Side-chain substitutions in a nanobody against a thermonuclease family protein

The starting design was a 125-residue nanobody that sat against its target, a thermonuclease family protein, mainly through CDR2. All structures and binding outcomes described here were computed, not measured.

Target sequence: MRYLISVFSIWLAVPAIAQSLHVRDADTIVVDGTPVRLNGVDAPELGTQSGQNAKRWMVNYLRGKSITCELNGDRTHDRWVGVCFADGQDIGAAVIAAGHALDCARFSGGRYARLETPAARSRLRRARYC

Starting nanobody: AVQLQASGGGFVQPGGSLRLSCAASGFTFSTYNMGWFRQAPGKEREFVSAISRLGDLTLYADSVKGRFTISRDNSKNTVYLQMNSLRAEDTATYYCAAKRGGWHGLGDPEYYDYWGQGTQVTVSS

In silico complex, binder last:
């Protein structure tokens, strides 16, 4: 008579330290309580329909993704400036390629210029400091 | 007792690589931002890099950007510094440090609560 000994592996649940993420607008996200301005991204102001659309797109795009940012040491008001990634993909590149923002070459060095869509260029107005 | 044990230093030729580790004990590692500093003989301790408590934010001194990468593993209570394309001017004792709170003062040693003993990095042809 053979006895089967079942070894139950008890997985101790390690409490997950969840990243908090909040989208202020399409060029500003709050990562674990730290506001980060996306370097080189010129998104429309929230007071416009284009700005509201861009924010909505960003909320949906970032949902369920892991966010990292490399900050560049610059600050503007309460924000750090940096380049951020969603599951390893440049968020600034994504929002510009989606037609919701324009490259701000003064700060990006032209990093996103080739990603601008023709529709976005005709619909959006680039900030004068870009 | 709080302990930060830095390791992985050594002698390397210019253009080489080293990976530093800093193992933490005696405090809740995941609630601390971590920093790396270095001090060459006759010089003030200078900021190298910092990483947020969850690892989602990083900051680098201009002198190391593109060559050094900071990372952390909260399951191992360890912060790392991958150092590539090493130069003679990178020769120093490298210290890890822990800072509670926000990102203010990350470049200032005075704002760090705990310090490791350091590990020597020597870059020479």

Numbering is sequential along each chain and follows no antibody scheme. CDR2 lay along a target strand, with backbone hydrogen bonds from binder Asp56 to target Cys69 and from binder Thr58 to Cys69 and Leu71. Between them, binder Leu57 rested against target Val31, Thr34 and Cys69.

At one end of this pairing, binder Arg53 formed a salt bridge with target Asp32, and binder Leu54 touched Ile17, Gln19 and Asp32 in the target's loops. At the other, binder Leu59 met target Leu71, Asn72 and Trp80. Framework Tyr60 leaned on target Glu70, and CDR3 Trp103 on target Thr34 and Trp80.

With Arg53Asp in CDR2, the binder ended up with far worse predicted binding. The arginine had paired with target Asp32, whereas the variant could not be placed reliably on the target. Repulsion between two carboxylates is a plausible cause, though there were no dependable new contacts to check it against.

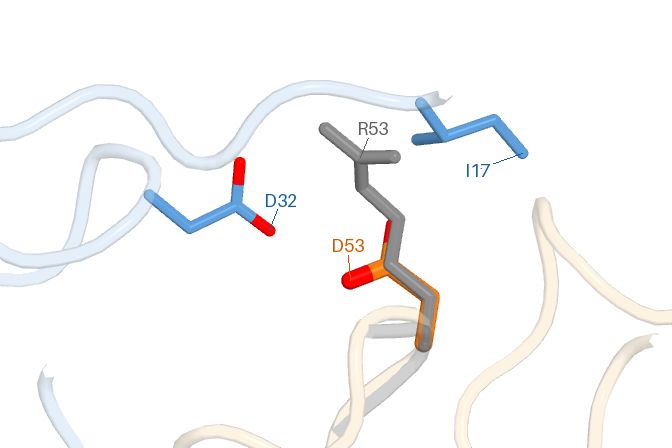
Arg53Asp is laid onto the earlier design's pose, with the old side chain gray, the new one orange, and target Ile17 and Asp32 blue. The close-ups each come from a single predicted structure, whose polar contacts are dashed; the text follows the consensus of the predictions, so the two can differ.

Bearing the Leu57Thr substitution, the binder was predicted to bind far less strongly, and again no trustworthy pose emerged. Leucine had covered target Val31, Thr34 and Cys69. Threonine is shorter and carries a hydroxyl, so it probably filled that largely nonpolar patch poorly.

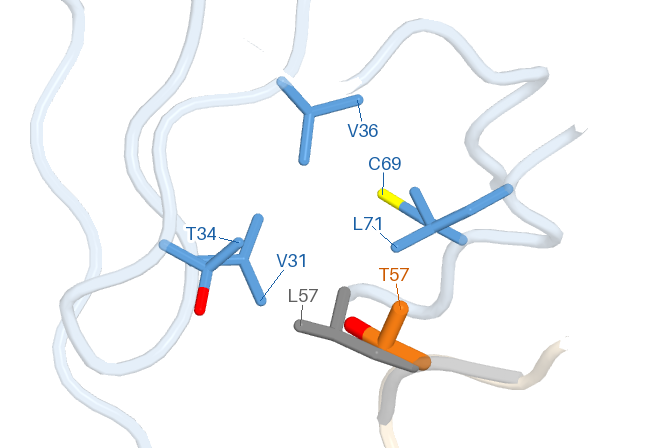
Leu57Thr is superposed on the earlier pose beside target Val31, Thr34, Val36, Cys69 and Leu71.

When Thr58Tyr was introduced, modelled binding improved greatly. Both backbone hydrogen bonds to the target strand persisted, and the tyrosine added packing against target Cys69 and Glu70, although binder Trp103 lost touch with target Thr34. The longer side chain may have covered the strand better. This became the best design so far.

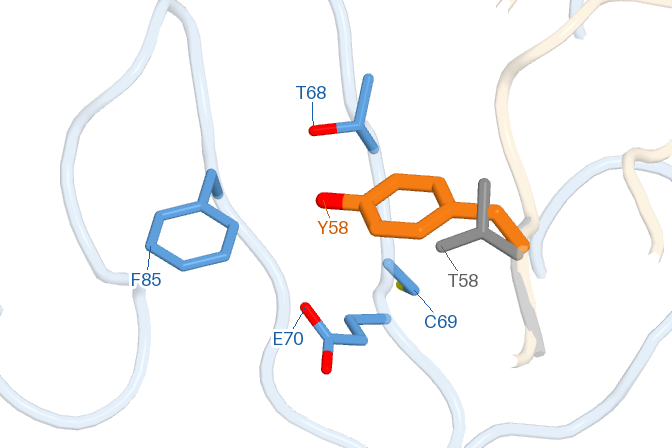
Thr58Tyr is shown with target Thr68, Cys69, Glu70 and Phe85.

With Tyr58Arg, the predicted affinity stayed about where it was. Arginine kept the backbone bonds but not the ring's packing. Elsewhere, binder Tyr60 left target Glu70 and binder Trp103 regained target Thr34. An aromatic ring therefore seemed dispensable if another long side chain took its place. Tyrosine was retained.

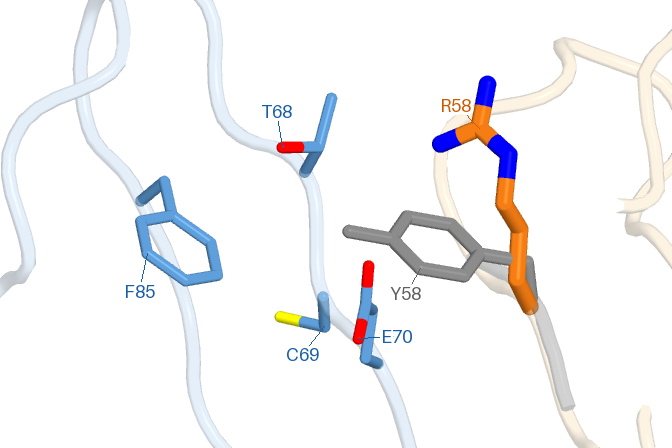
Tyr58Arg is shown beside target Thr68, Cys69, Glu70 and Phe85.

Once Asp56Ser was made, the binder was predicted to bind more tightly. Aspartate had hydrogen bonded to target Gln19 and touched Val31, but held its negative charge close to target Asp32. Serine kept the Gln19 and backbone bonds and added a hydrogen bond to Asp32, probably turning a repulsion into an attraction. Binder Trp103 also recovered target Thr34, while binder Leu54 drew away from Asp32. Ser56 was carried forward with Tyr58.

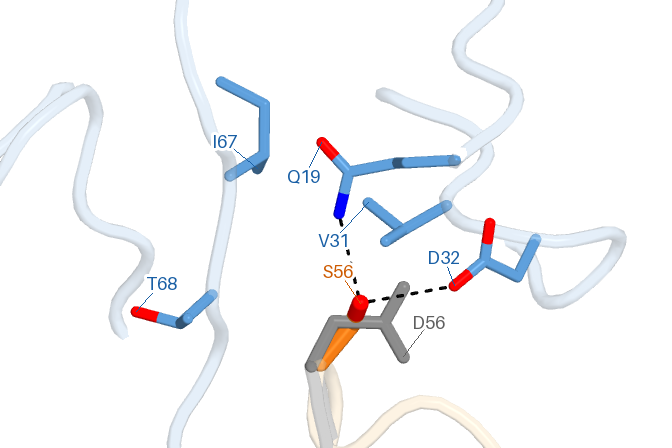
Asp56Ser is shown among target Gln19, Val31, Asp32, Ile67 and Thr68.

As for Leu59Phe, the design ended up binding about as well as before in the model. Leucine touched target Leu71 and Asn72 at this stage, and phenylalanine kept both while reaching Gly73. There appeared to be room for a ring but little to gain from one, and leucine stayed.

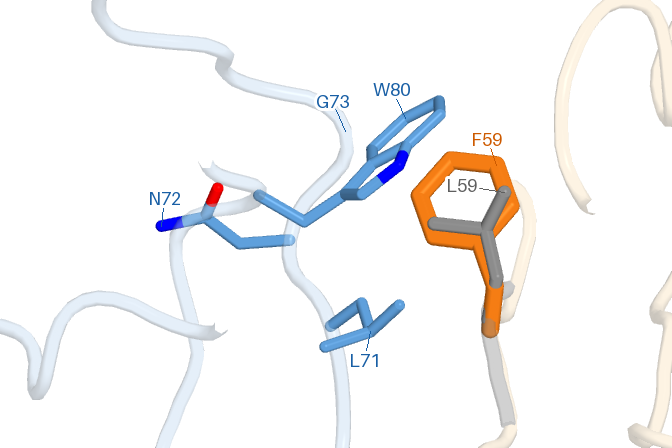
Leu59Phe is shown with target Leu71, Asn72, Gly73 and Trp80.

Carrying Leu57Phe, the binder was expected to bind much less strongly. The ring kept leucine's three target partners and added Val36 and Leu71, but binder Leu59 lost target Leu71 and binder Trp103 lost target Thr34. The extra bulk seems to have won its contacts at its neighbours' expense.

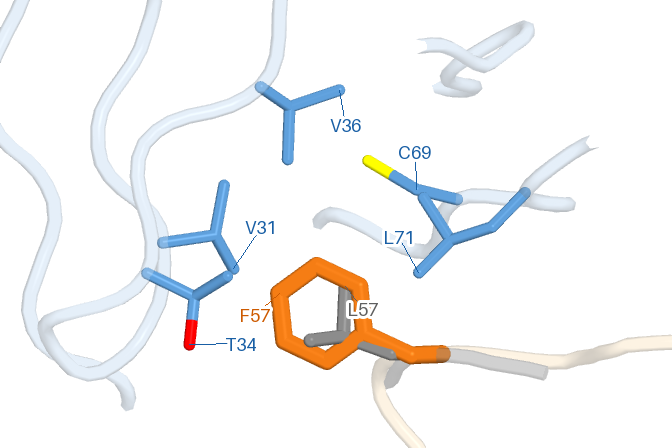
Leu57Phe is shown against target Val31, Thr34, Val36, Cys69 and Leu71.

When Leu57His was introduced instead, computed binding weakened sharply. Histidine retained leucine's contacts, reached target Leu71 and hydrogen bonded to the backbone of target Val31, while binder Ser56 lost its bond to target Gln19. The new bond presumably did not repay the cost of fitting a polar ring into this patch.

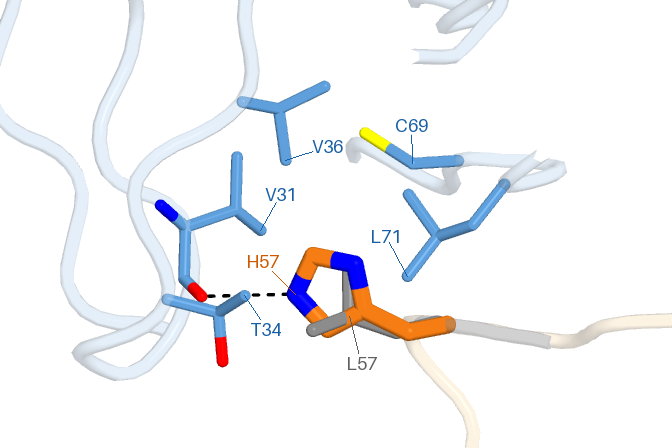
Leu57His is shown with target Val31, Thr34, Val36, Cys69 and Leu71.

With Leu57Tyr, the predicted affinity fell steeply. Tyrosine touched target Thr34, Cys69 and Leu71 but gave up Val31. Since a smaller residue and three different rings all fared badly, the site appeared to suit leucine's particular size and aliphatic shape. Leu57 remained in place.

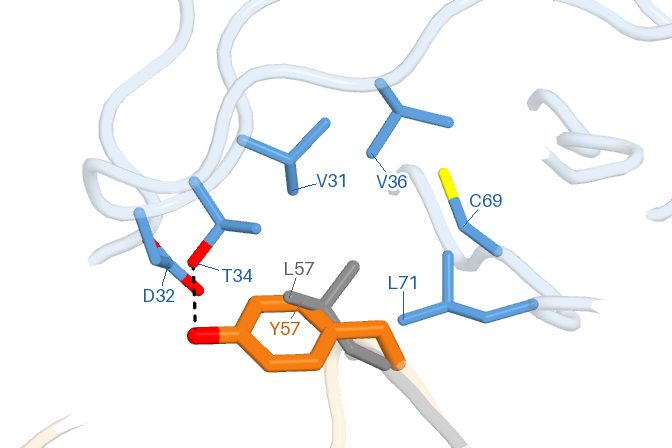
Leu57Tyr is shown near target Val31, Asp32, Thr34, Val36, Cys69 and Leu71.

Once Leu106Ile was made in CDR3, the binder bound more tightly in the prediction. Leucine had made no consistent contact with the target, whereas isoleucine settled against target Trp80. The two are isomers, so moving the branch closer to the backbone probably presented nonpolar surface to the indole more effectively. Ile106 joined Ser56 and Tyr58 in the best design so far.

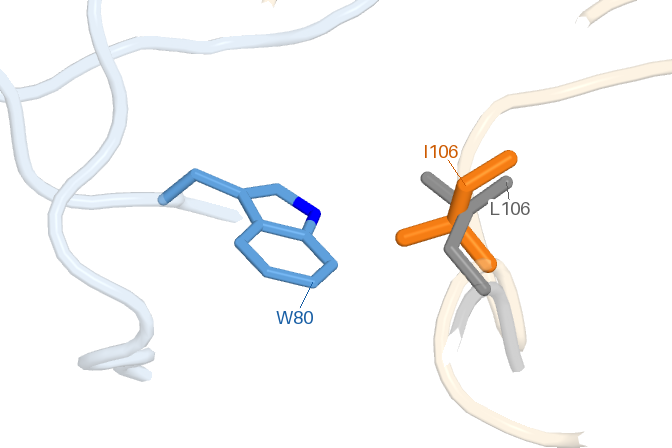
Leu106Ile is shown next to target Trp80.

Leu54Phe left the binder with about the same predicted binding. Leucine by now touched only target Ile17, and phenylalanine extended to Ala18, Gln19 and Asp32. Binder Arg53 regained its salt bridge to Asp32, which had lapsed along the way, but binder Ser56 lost its hydrogen bond to that residue. The gains and losses may have cancelled, and leucine was kept.

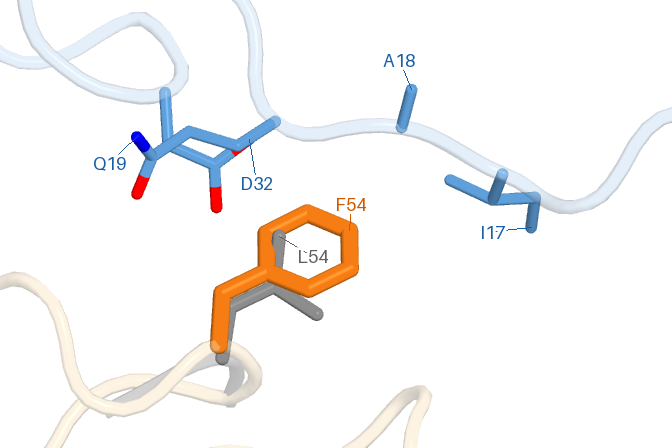
Leu54Phe is shown with target Ile17, Ala18, Gln19 and Asp32.

Bearing Tyr58His, the binder was predicted to bind less strongly. The backbone bonds survived, but the packing against target Cys69 and Glu70 disappeared, as did the contact between binder Tyr60 and Glu70. Arginine had shed the same contacts without penalty, so those losses alone do not explain the result. Histidine's shorter reach may have mattered.

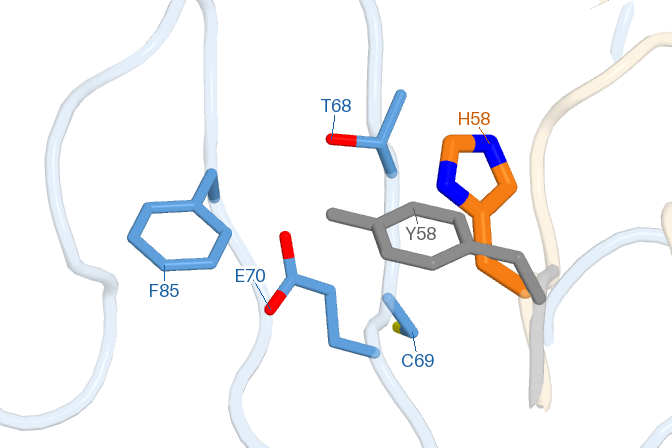
Tyr58His is shown alongside target Thr68, Cys69, Glu70 and Phe85.

When Leu54Val was introduced, modelled binding weakened. Valine touched target Ile17 just as leucine had, so the contacts offered no explanation. The shorter side chain may simply have buried less nonpolar surface.

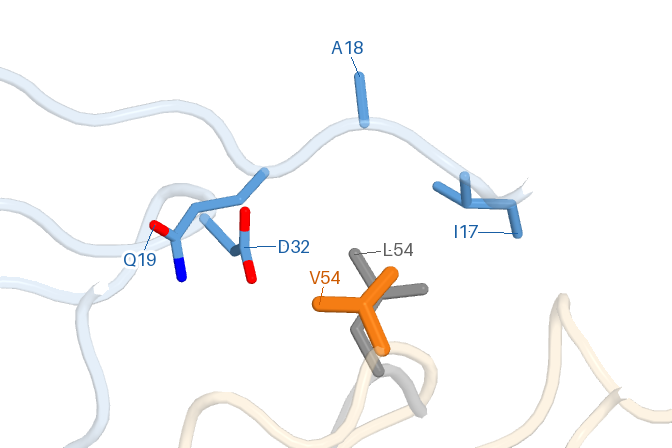
Leu54Val is shown beside target Ile17, Ala18, Gln19 and Asp32.

With Tyr58Ala, the computed affinity fell. Alanine preserved the backbone bonds to target Cys69 and Leu71, but its methyl group did not replace the ring's packing on Cys69 and Glu70. This fitted a preference for length at this position, where threonine and histidine had also trailed tyrosine and only arginine had matched it.

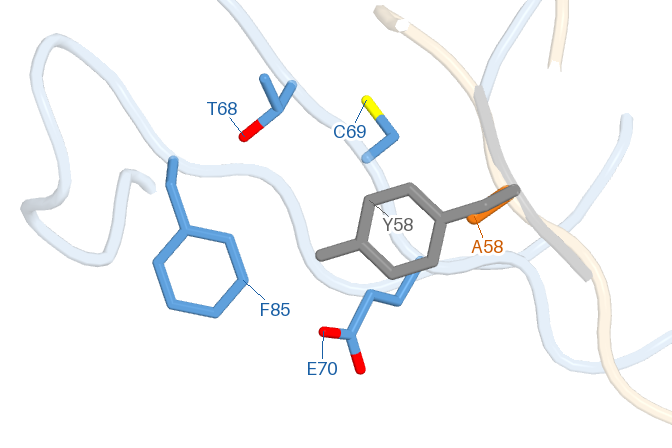
Tyr58Ala is shown with target Thr68, Cys69, Glu70 and Phe85.

Once Trp103Phe was made in CDR3, the binder was predicted to bind much as before. Tryptophan lay against target Thr34, Leu71 and Trp80, and phenylalanine kept the latter two. The smaller ring apparently supplied most of what was useful here, and tryptophan stayed.

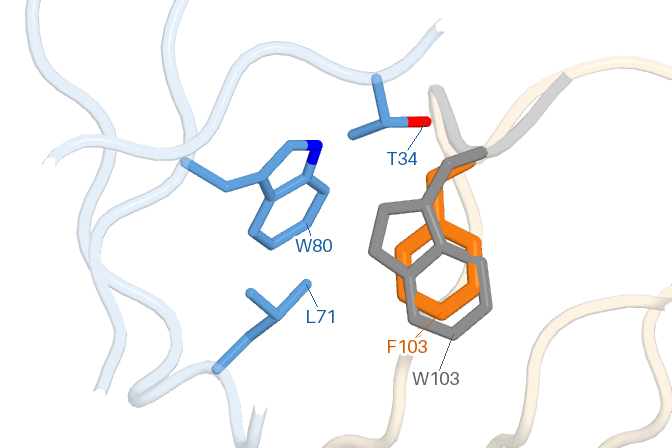
Trp103Phe is shown against target Thr34, Leu71 and Trp80.

The best design overall carried Asp56Ser, Thr58Tyr and Leu106Ile. It was predicted to bind far better than the start, and its interface was modelled with confidence.

Final nanobody: AVQLQASGGGFVQPGGSLRLSCAASGFTFSTYNMGWFRQAPGKEREFVSAISRLGSLYLYADSVKGRFTISRDNSKNTVYLQMNSLRAEDTATYYCAAKRGGWHGIGDPEYYDYWGQGTQVTVSS

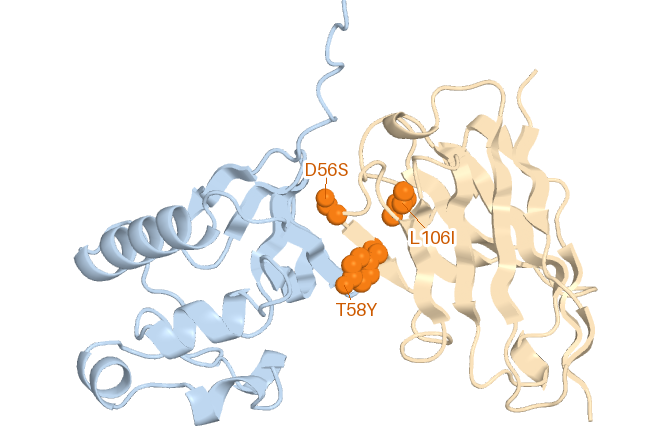
The final complex is shown with the target pale blue, the binder pale orange, and the substituted side chains Ser56, Tyr58 and Ile106 as orange spheres.

Taken together, the predictions favored a binder whose CDR2 backbone pairs with target Cys69 and Leu71 through positions 56 and 58. Within that stretch they preferred a small, neutral hydrogen-bonding residue at 56 facing target Gln19 and Asp32, leucine at 57 against target Val31, Thr34 and Cys69, and a long side chain, tyrosine or arginine, at 58. Around target Trp80 they favored isoleucine at binder position 106 and accepted either tryptophan or phenylalanine at 103. Leucine and phenylalanine served about equally at binder positions 54 and 59.

They argued against aspartate at binder position 53 or 56, close to target Asp32, and against shorter side chains at 54 or 58. Threonine or a ring at 57 was especially costly to predicted binding, even when the ring touched more of the target than leucine did.